Q: The target is a RusA family crossover junction endodeoxyribonuclease from Paracoccaceae.

Target sequence: MMFEVPGKPVPKARPRLGRNGSVYTPATTTAFEKTVARYAKAAGVKPASGPISLEIVSEFSIPKTWTKARKSNANGQPHMCRPDLDNLTKSVLDGLNGIAFADDAQVYCVTHRKIRSADCGPGRTIVRIIE

Starting minibinder: DQEDIILELMLTLHNLREDYIEDPSDLSDEFSKAMDSFIKLFNEIFINDRELTDEDFKELVKLAKKAYKDLMKDIKKVEKKNQ

Folding the sequences together gives this model.
Amino acid sequence: MMFEVPGKPVPKARPRLGRNGSVYTPATTTAFEKTVARYAKAAGVKPASGPISLEIVSEFSIPKTWTKARKSNANGQPHMCRPDLDNLTKSVLDGLNGIAFADDAQVYCVTHRKIRSADCGPGRTIVRIIE
Amino acid sequence: DQEDIILELMLTLHNLREDYIEDPSDLSDEFSKAMDSFIKLFNEIFINDRELTDEDFKELVKLAKKAYKDLMKDIKKVEKKNQ
């Protein structure tokens, strides 16, 4: 099962203490996780009963400020900036919880790459679920 | 449905801001005010699990339209500065 989530990949925000000890959960992370769930459901993803493996590709647009030569060389190449890969994996997994699996312990393997892409619009996340 | 529209609005505003505004000082006070109001109501519904009413939906759309309009002005100003 394979589906795409349009839009710039959004990481799981790390909870932070505010000035008064409050913890923040960014609205953007919540919107992304719910959008992952929406596209998974639309693709027909259902909770697996057994172990699952995930393959994830996070595609980031190439910055407009880069030179023409740098843009041309960047397509398909590693994304070497923030957000961190582990936080991107976390947001996708949290978006799939209750959609692709009932218990995150069922996920025994995750392969995740983040790359620059010339043809992803504002960005794209590609998810493959292997049962 | 109404929730799907609001999620899409949140992500659209985020992506436009992140893609086109590198320096936070280029964001107008008008955009920031509208966006903060949108985020507060968004959080009540999607984080604090308050039911989305038709009045909430209308207010969220109104705030998102305002934020989008102000952000597009900020983006055009930055694009002219960089030409």
């Amino acid at each position: 099962m394979m589906f795409e989530v349009p839009g710039k990949p959004v990481p799981k925000a790390r909870p932070r203490l505010g000035r008064n000890g409050s913890v923040y959960t960014p609205a953007t992370t919540t919107a992304f996780e719910k959008t992952v769930a929406r596209y998974a459901k639309a693709a027909g993803v259902k909770p697996a009963s057994g172990p699952i493996s995930l393959e994830i590709v996070s595609e980031f647009s190439i910055p407009k400020t880069w030179t023409k030569a740098r843009k041309s060389n960047a397509n398909g190449q590693p994304h070497m900036c923030r957000p961190d890969l582990d936080n991107l994996t976390k947001s996708v997994l949290d978006g799939l919880n209750g959609i692709a699996f009932a218990d995150d312990a069922q996920v025994y393997c995750v392969t995740h790459r983040k790359i620059r892409s010339a043809d992803c619009g504002p960005g794209r996340t590609i998810v493959r679920i292997i049962e | 449905d109404q929730e799907d529209i609001i999620l899409e609005l949140m992500l659209t505003l985020h992506n436009l801001r992140e893609d086109y505004i590198e320096d936070p000082s280029d964001l107008s006070d008008e955009f920031s005010k509208a966006m903060d109001s949108f985020i507060k109501l968004f959080n009540e519904i999607f984080i604090n699990d308050r039911e989305l009413t038709d009045e909430d939906f209308k207010e969220l759309v109104k705030l998102a339209k305002k934020a989008y309009k102000d952000l597009m002005k900020d983006i055009k100003k930055v694009e002219k500065k960089n030409q």

All structures and outcomes here are computed, with no experimental backing.

Would the binder's D4Y+F42L variant be predicted to bind less well than the starting design?

A: Yes, far less well, with no reliable pose. Binder D4 lies against target R38, a natural partner for an acid, while binder F42 covers target A27, T30 and A31. Losing either the charge or the ring could be responsible.

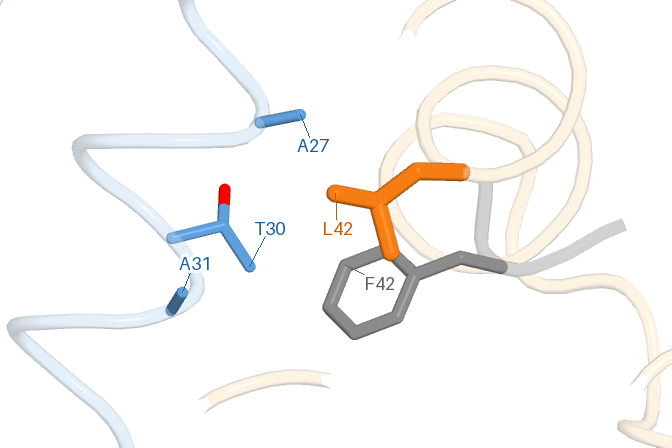
F42L beside target A27, T30 and A31, with the old side chain gray, the new one orange and target residues blue. Throughout, dashed lines are the polar contacts of just the one model drawn; the description keeps to bonds found in a majority of the models.

Q: Is F42I alone predicted to make a weaker or stronger partner?

A: Much weaker, it appears, and again the model cannot place the binder with confidence. Isoleucine is still hydrophobic, but smaller and branched near the backbone. The small side chains of target A27, T30 and A31 probably need a broad ring to cover them.

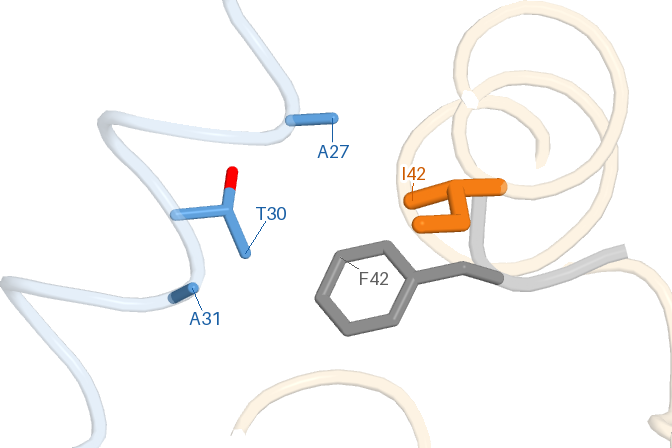
F42I with target A27, T30 and A31.

Q: Is H14S+K62R expected to keep, gain or lose binding?

A: It is likely to gain, and becomes the current lead. Binder H14 rests on target T28, whereas serine both rests there and forms a hydrogen bond, plausibly a good match between two hydroxyl-bearing residues. The pose shifts, and the backbone of binder F46 gains a hydrogen bond to target K34. Binder position 62 has no steady target contact either way, but the two edits' effects cannot be separated.

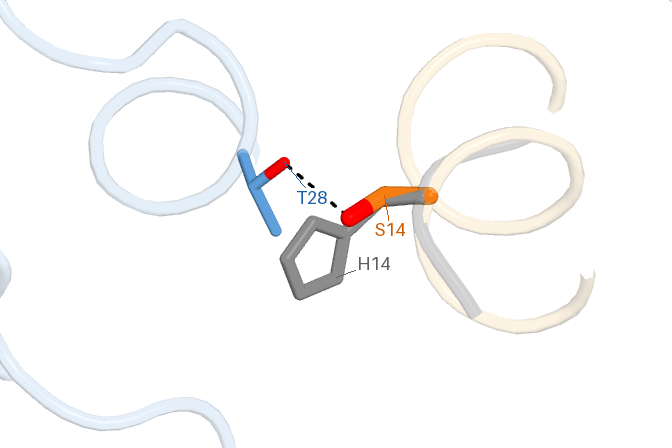
H14S at target T28, with the old binder laid onto the new pose.

Q: Would R17K be predicted to bind less well than the current lead?

A: No, about as well, so the lead stays. Binder R17 only grazes target T28, and lysine keeps the charge without making a steady contact. The hydrogen bond from binder F46 to target K34 disappears, which suggests it is dispensable.

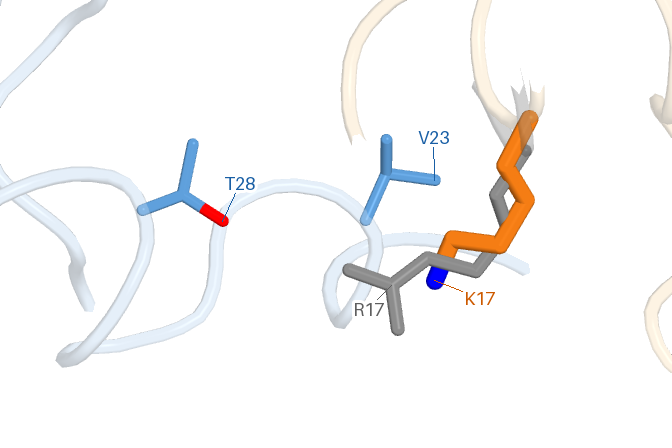
R17K with target V23 and T28.

Q: Does E3L make a weaker or stronger partner in the predictions?

A: Far weaker, with no dependable pose. Binder E3, near the start of the first helix, forms a salt bridge with target R38. Leucine cannot pair with that positive charge, so the bridge may be an important anchor.

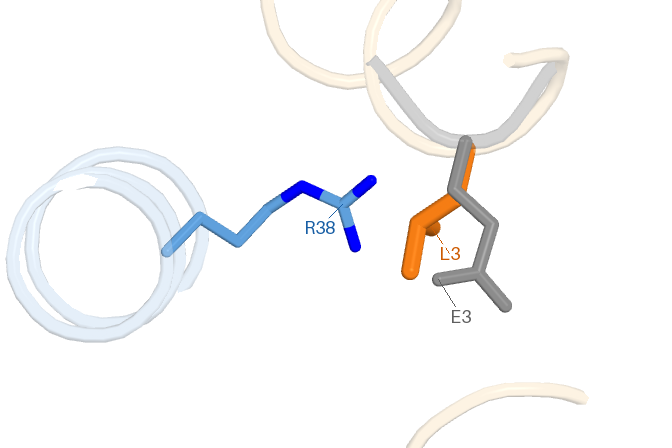
E3L near target R38, with the variant laid onto the earlier design's pose.

Q: Should F46H be expected to keep, gain or lose binding?

A: It is likely to lose a great deal, and no convincing complex emerges. Binder F46, in the second helix, packs against target K34 besides making the backbone hydrogen bond. Histidine has the same backbone, so the likelier problem is its smaller, more polar ring, a poorer match for lysine's hydrocarbon stem.

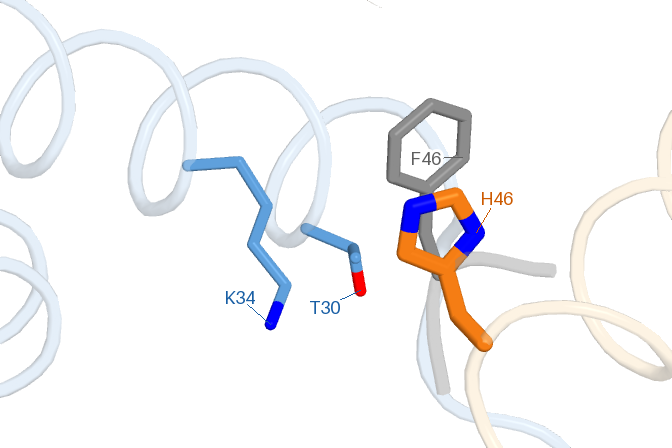
F46H near target T30 and K34, with the variant laid onto the earlier design's pose.

Q: Would F42L+F46Y+I47F bind less well in the model?

A: Yes, far less well, and its placement is uncertain. The binder loses the F42 ring over target A27, T30 and A31, adds a hydroxyl by target K34, and enlarges I47, which brushes target T25 and T30. Given the F42I result, F42L is a suspect, but it never appears alone.

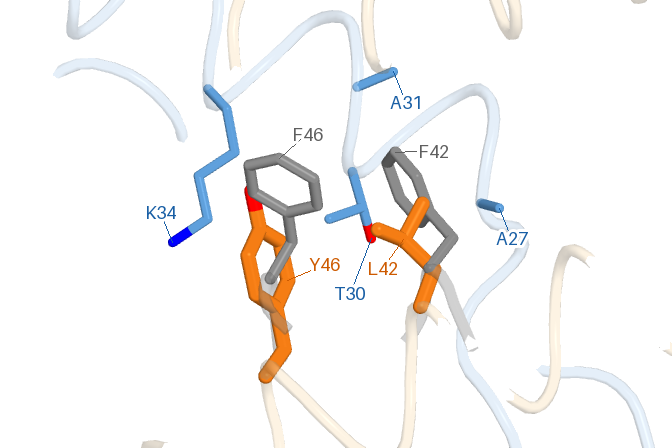
F42L and F46Y near target A27, T30, A31 and K34, with the variant laid onto the earlier design's pose.

Q: Is the K66I variant a weaker or stronger predicted partner?

A: Stronger, it appears, and it takes over as the current lead. Neither residue at this third-helix position touches the target steadily. Elsewhere, binder R17 and M35 now pack against target Y24, and binder I39 against target V23. Isoleucine might subtly change how the binder's helices sit together, but the contacts do not show how.

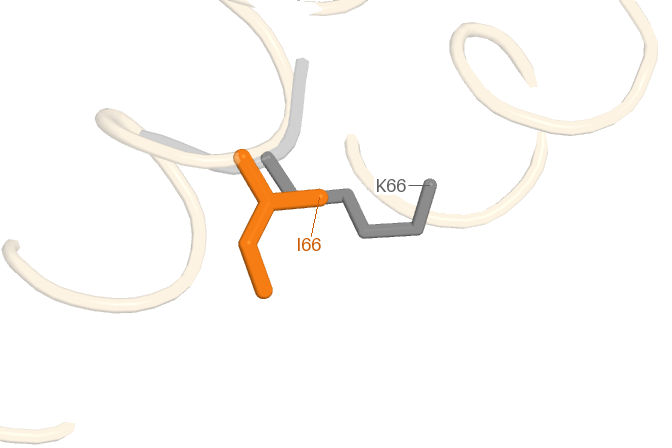
K66I, with no target residue close enough to draw.

Q: Is E51P expected to keep, gain or lose binding?

A: It is likely to keep it, and is not carried forward. Binder position 51 makes no steady target contact before or after, and lies in a loop, where proline's rigid backbone is often tolerated.

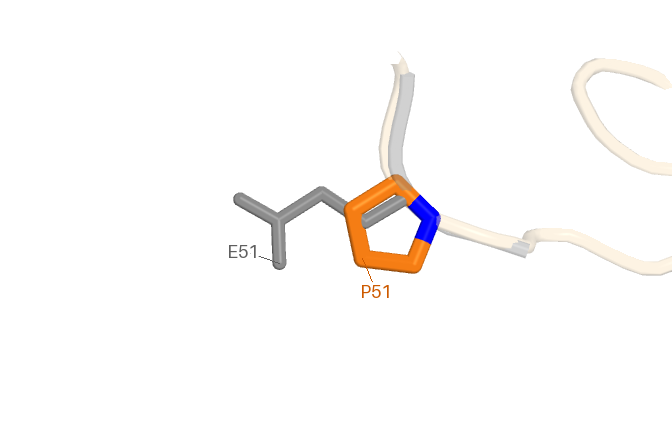
E51P, with no target residue near enough to show.

Q: Would S14P be predicted to bind less well than the current lead?

A: Yes, by a wide margin. Binder S14 packs against and hydrogen-bonds to target T28, which proline scarcely reaches. Binder M35 also loses its packing on target Y24, and binder I39 on target A27. Proline lacks both the hydroxyl and the backbone NH a helix needs, so it probably distorts the first helix as well.

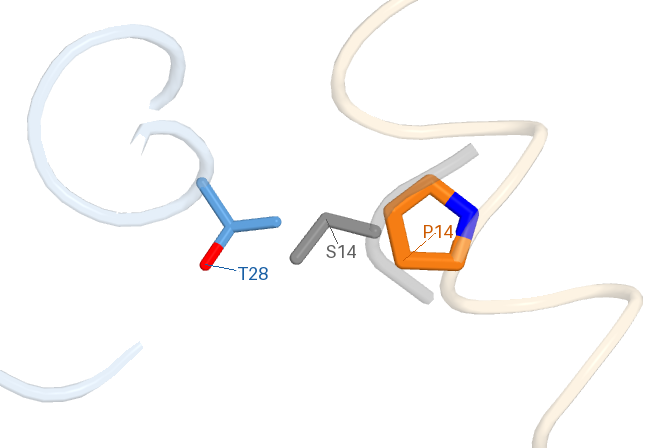
S14P with target T28.

Q: Is D1F+M10Y+N15W predicted to be a weaker or stronger partner?

A: Much weaker, with no trustworthy pose. In the current lead, binder D1 grazes target R38, binder M10 nestles against target A27, T28 and A31, and binder N15 lies against target K8. Three aromatic rings may crowd the interface, particularly in place of the flexible methionine, though this candidate cannot single one out.

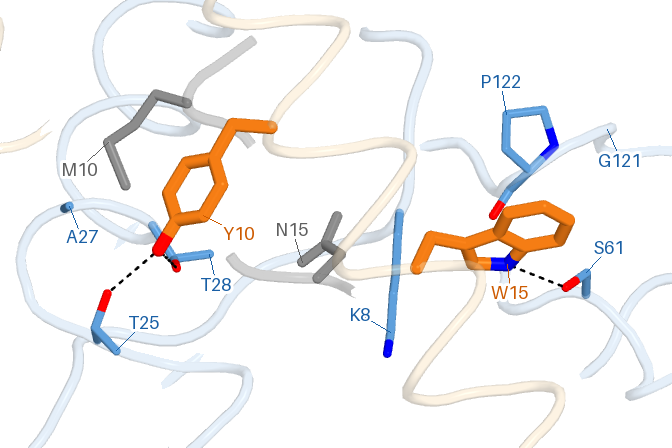
M10Y and N15W with target residues including K8, A27 and T28.

Q: Is S14V+I39K likely to keep, gain or lose binding?

A: It is expected to lose heavily, and the model finds no secure placement. Valine removes the binder's hydroxyl beside target T28. Lysine puts a charge where binder I39 packs against the largely hydrophobic patch of target V23, Y24 and A27. Either could be costly.

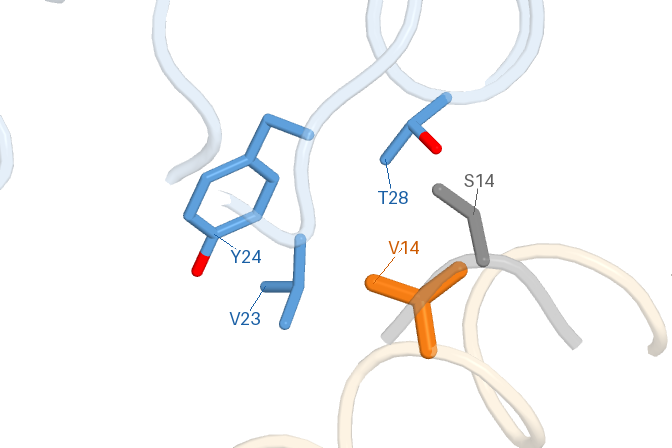
S14V with target V23, Y24 and T28.

Q: Would D36N bind less well, according to the predictions?

A: No, about as well, and the lead is unchanged. Binder D36 has no steady target contact, and asparagine just brushes target Y24. The negative charge here seems to matter little.

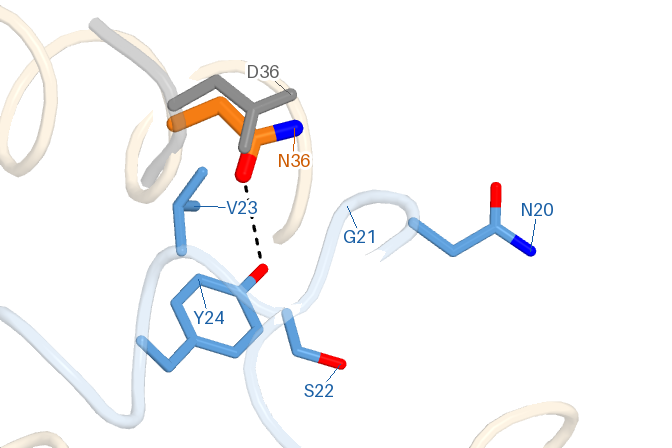
D36N with target N20, G21, S22, V23 and Y24.

Q: Does the model make D29K+I39T a weaker or stronger partner?

A: Weaker. Binder position 29 makes no steady target contact with either charge. Threonine at 39 gives up isoleucine's packing on target V23 and Y24 and only skims target A27, while binder R17 and M35 lose their packing on target Y24. A smaller, more polar residue plausibly loosens this patch, although D29K may contribute.

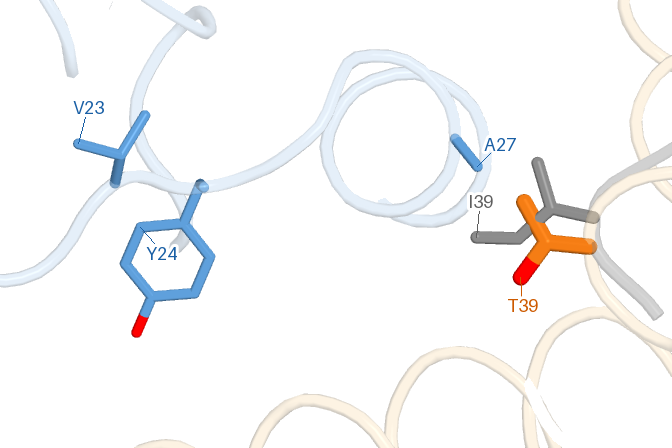
I39T with target V23, Y24 and A27.

Q: Is N15G+D36N+N43S expected to keep, gain or lose binding?

A: It is likely to gain, and becomes the current lead. Binder position 15 goes from packing against target K8 to grazing it, position 36 has no steady contact, and position 43 brushes target A27 as before. Binder I47 gains packing on target P26, while binder I39 loses it on target A27 and binder F42 on target T30. These trades do not clearly explain the gain. D36N alone is neutral, so the smaller residues at 15 and 43 may let the helices resettle.

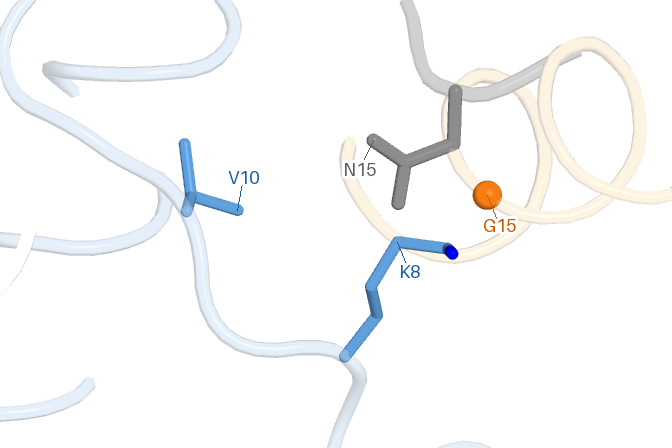
N15G with target K8 and V10.

Q: Would Q2R+D23N be predicted to bind less well than the current lead?

A: No, about as well, so neither edit is kept. Both make the binder more positive, but neither position holds a steady target contact before or after, which probably explains the indifference.

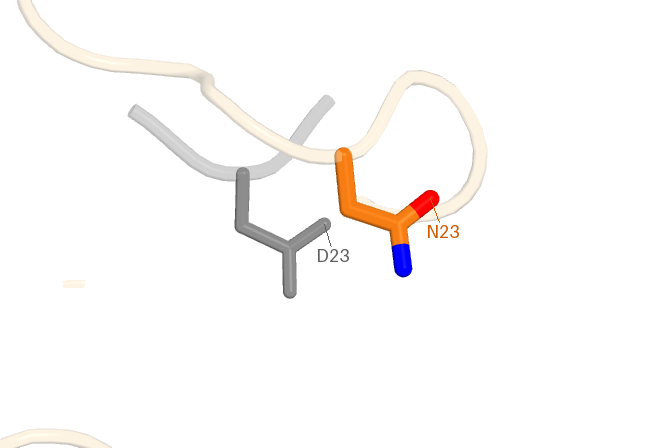
D23N, with no target residue close enough to appear.

Q: Is S14F+G15N+R17Q a weaker or stronger partner in the model?

A: Far weaker, it appears, despite added contacts. Binder F14 packs against target Y24 and T28 but forfeits serine's hydrogen bond. Binder N15 regains packing on target K8. Binder R17 only grazes target V23, whereas glutamine packs against and hydrogen-bonds to target Y24, and binder D29 gains a salt bridge with target R19. The lost hydroxyl may matter, but the three edits are confounded, and more contacts need not mean a better predicted interface.

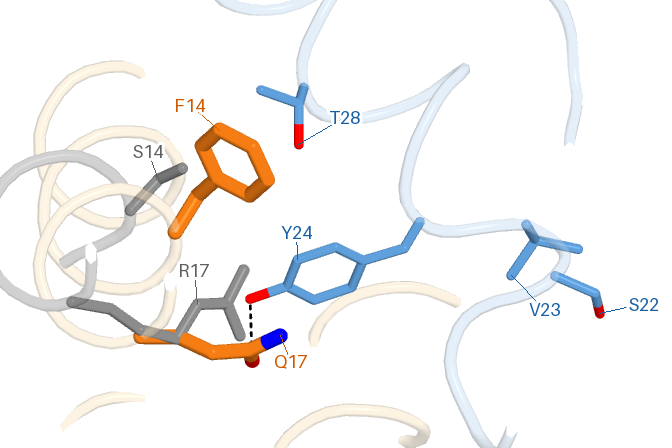
S14F and R17Q with target S22, V23, Y24 and T28.

Q: Which design comes out best overall?

A: The one carrying H14S+N15G+D36N+N43S+K62R+K66I. It is predicted to bind far better than the start, with a confidently modelled interface.

Its sequence: DQEDIILELMLTLSGLREDYIEDPSDLSDEFSKAMNSFIKLFSEIFINDRELTDEDFKELVRLAKIAYKDLMKDIKKVEKKNQ

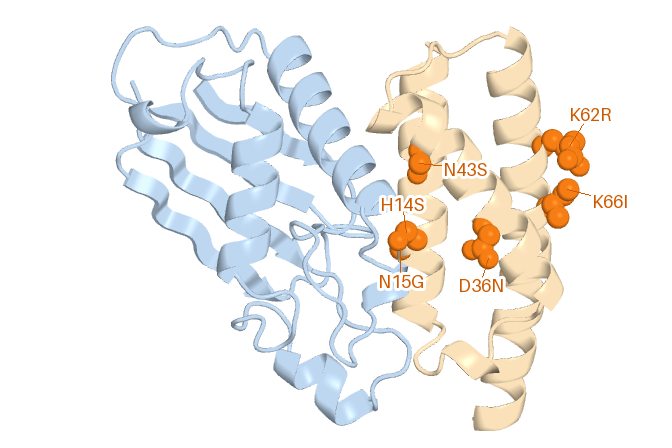
The whole final complex, with the target pale blue, the binder pale orange and side chains that differ from the start as orange spheres.

Q: What does this target want from a binder?

A: The predictions favor hydrophobic cover along the target helix running from P26 to R38. Binder L7, M10 and L11 lie over target A27, T28, A31, F32 and K34. From the second helix, binder F42 covers target A27 and A31, F46 meets target K34, and I47 meets target P26 and T30. Phenylalanine is preferred over the alternatives tried at 42 and 46.

Polar contacts flank this core. Binder D1, E3 and D4 form salt bridges with target R38, with the clearest evidence for keeping E3. Binder E18 and D19 pair with target K8, and E18 also hydrogen-bonds to target Y24. At binder position 14, the best designs have a small serine that hydrogen-bonds to target T28.

The predictions disfavor removing the acid at binder position 3, shrinking the rings at 42 or 46, and putting proline at 14. Less certainly, since those edits come in groups, they disfavor polar residues at 39, valine or phenylalanine at 14, and added aromatic bulk along the first helix. Positions away from the target often tolerate change, but K66I shows that they can still improve predicted binding.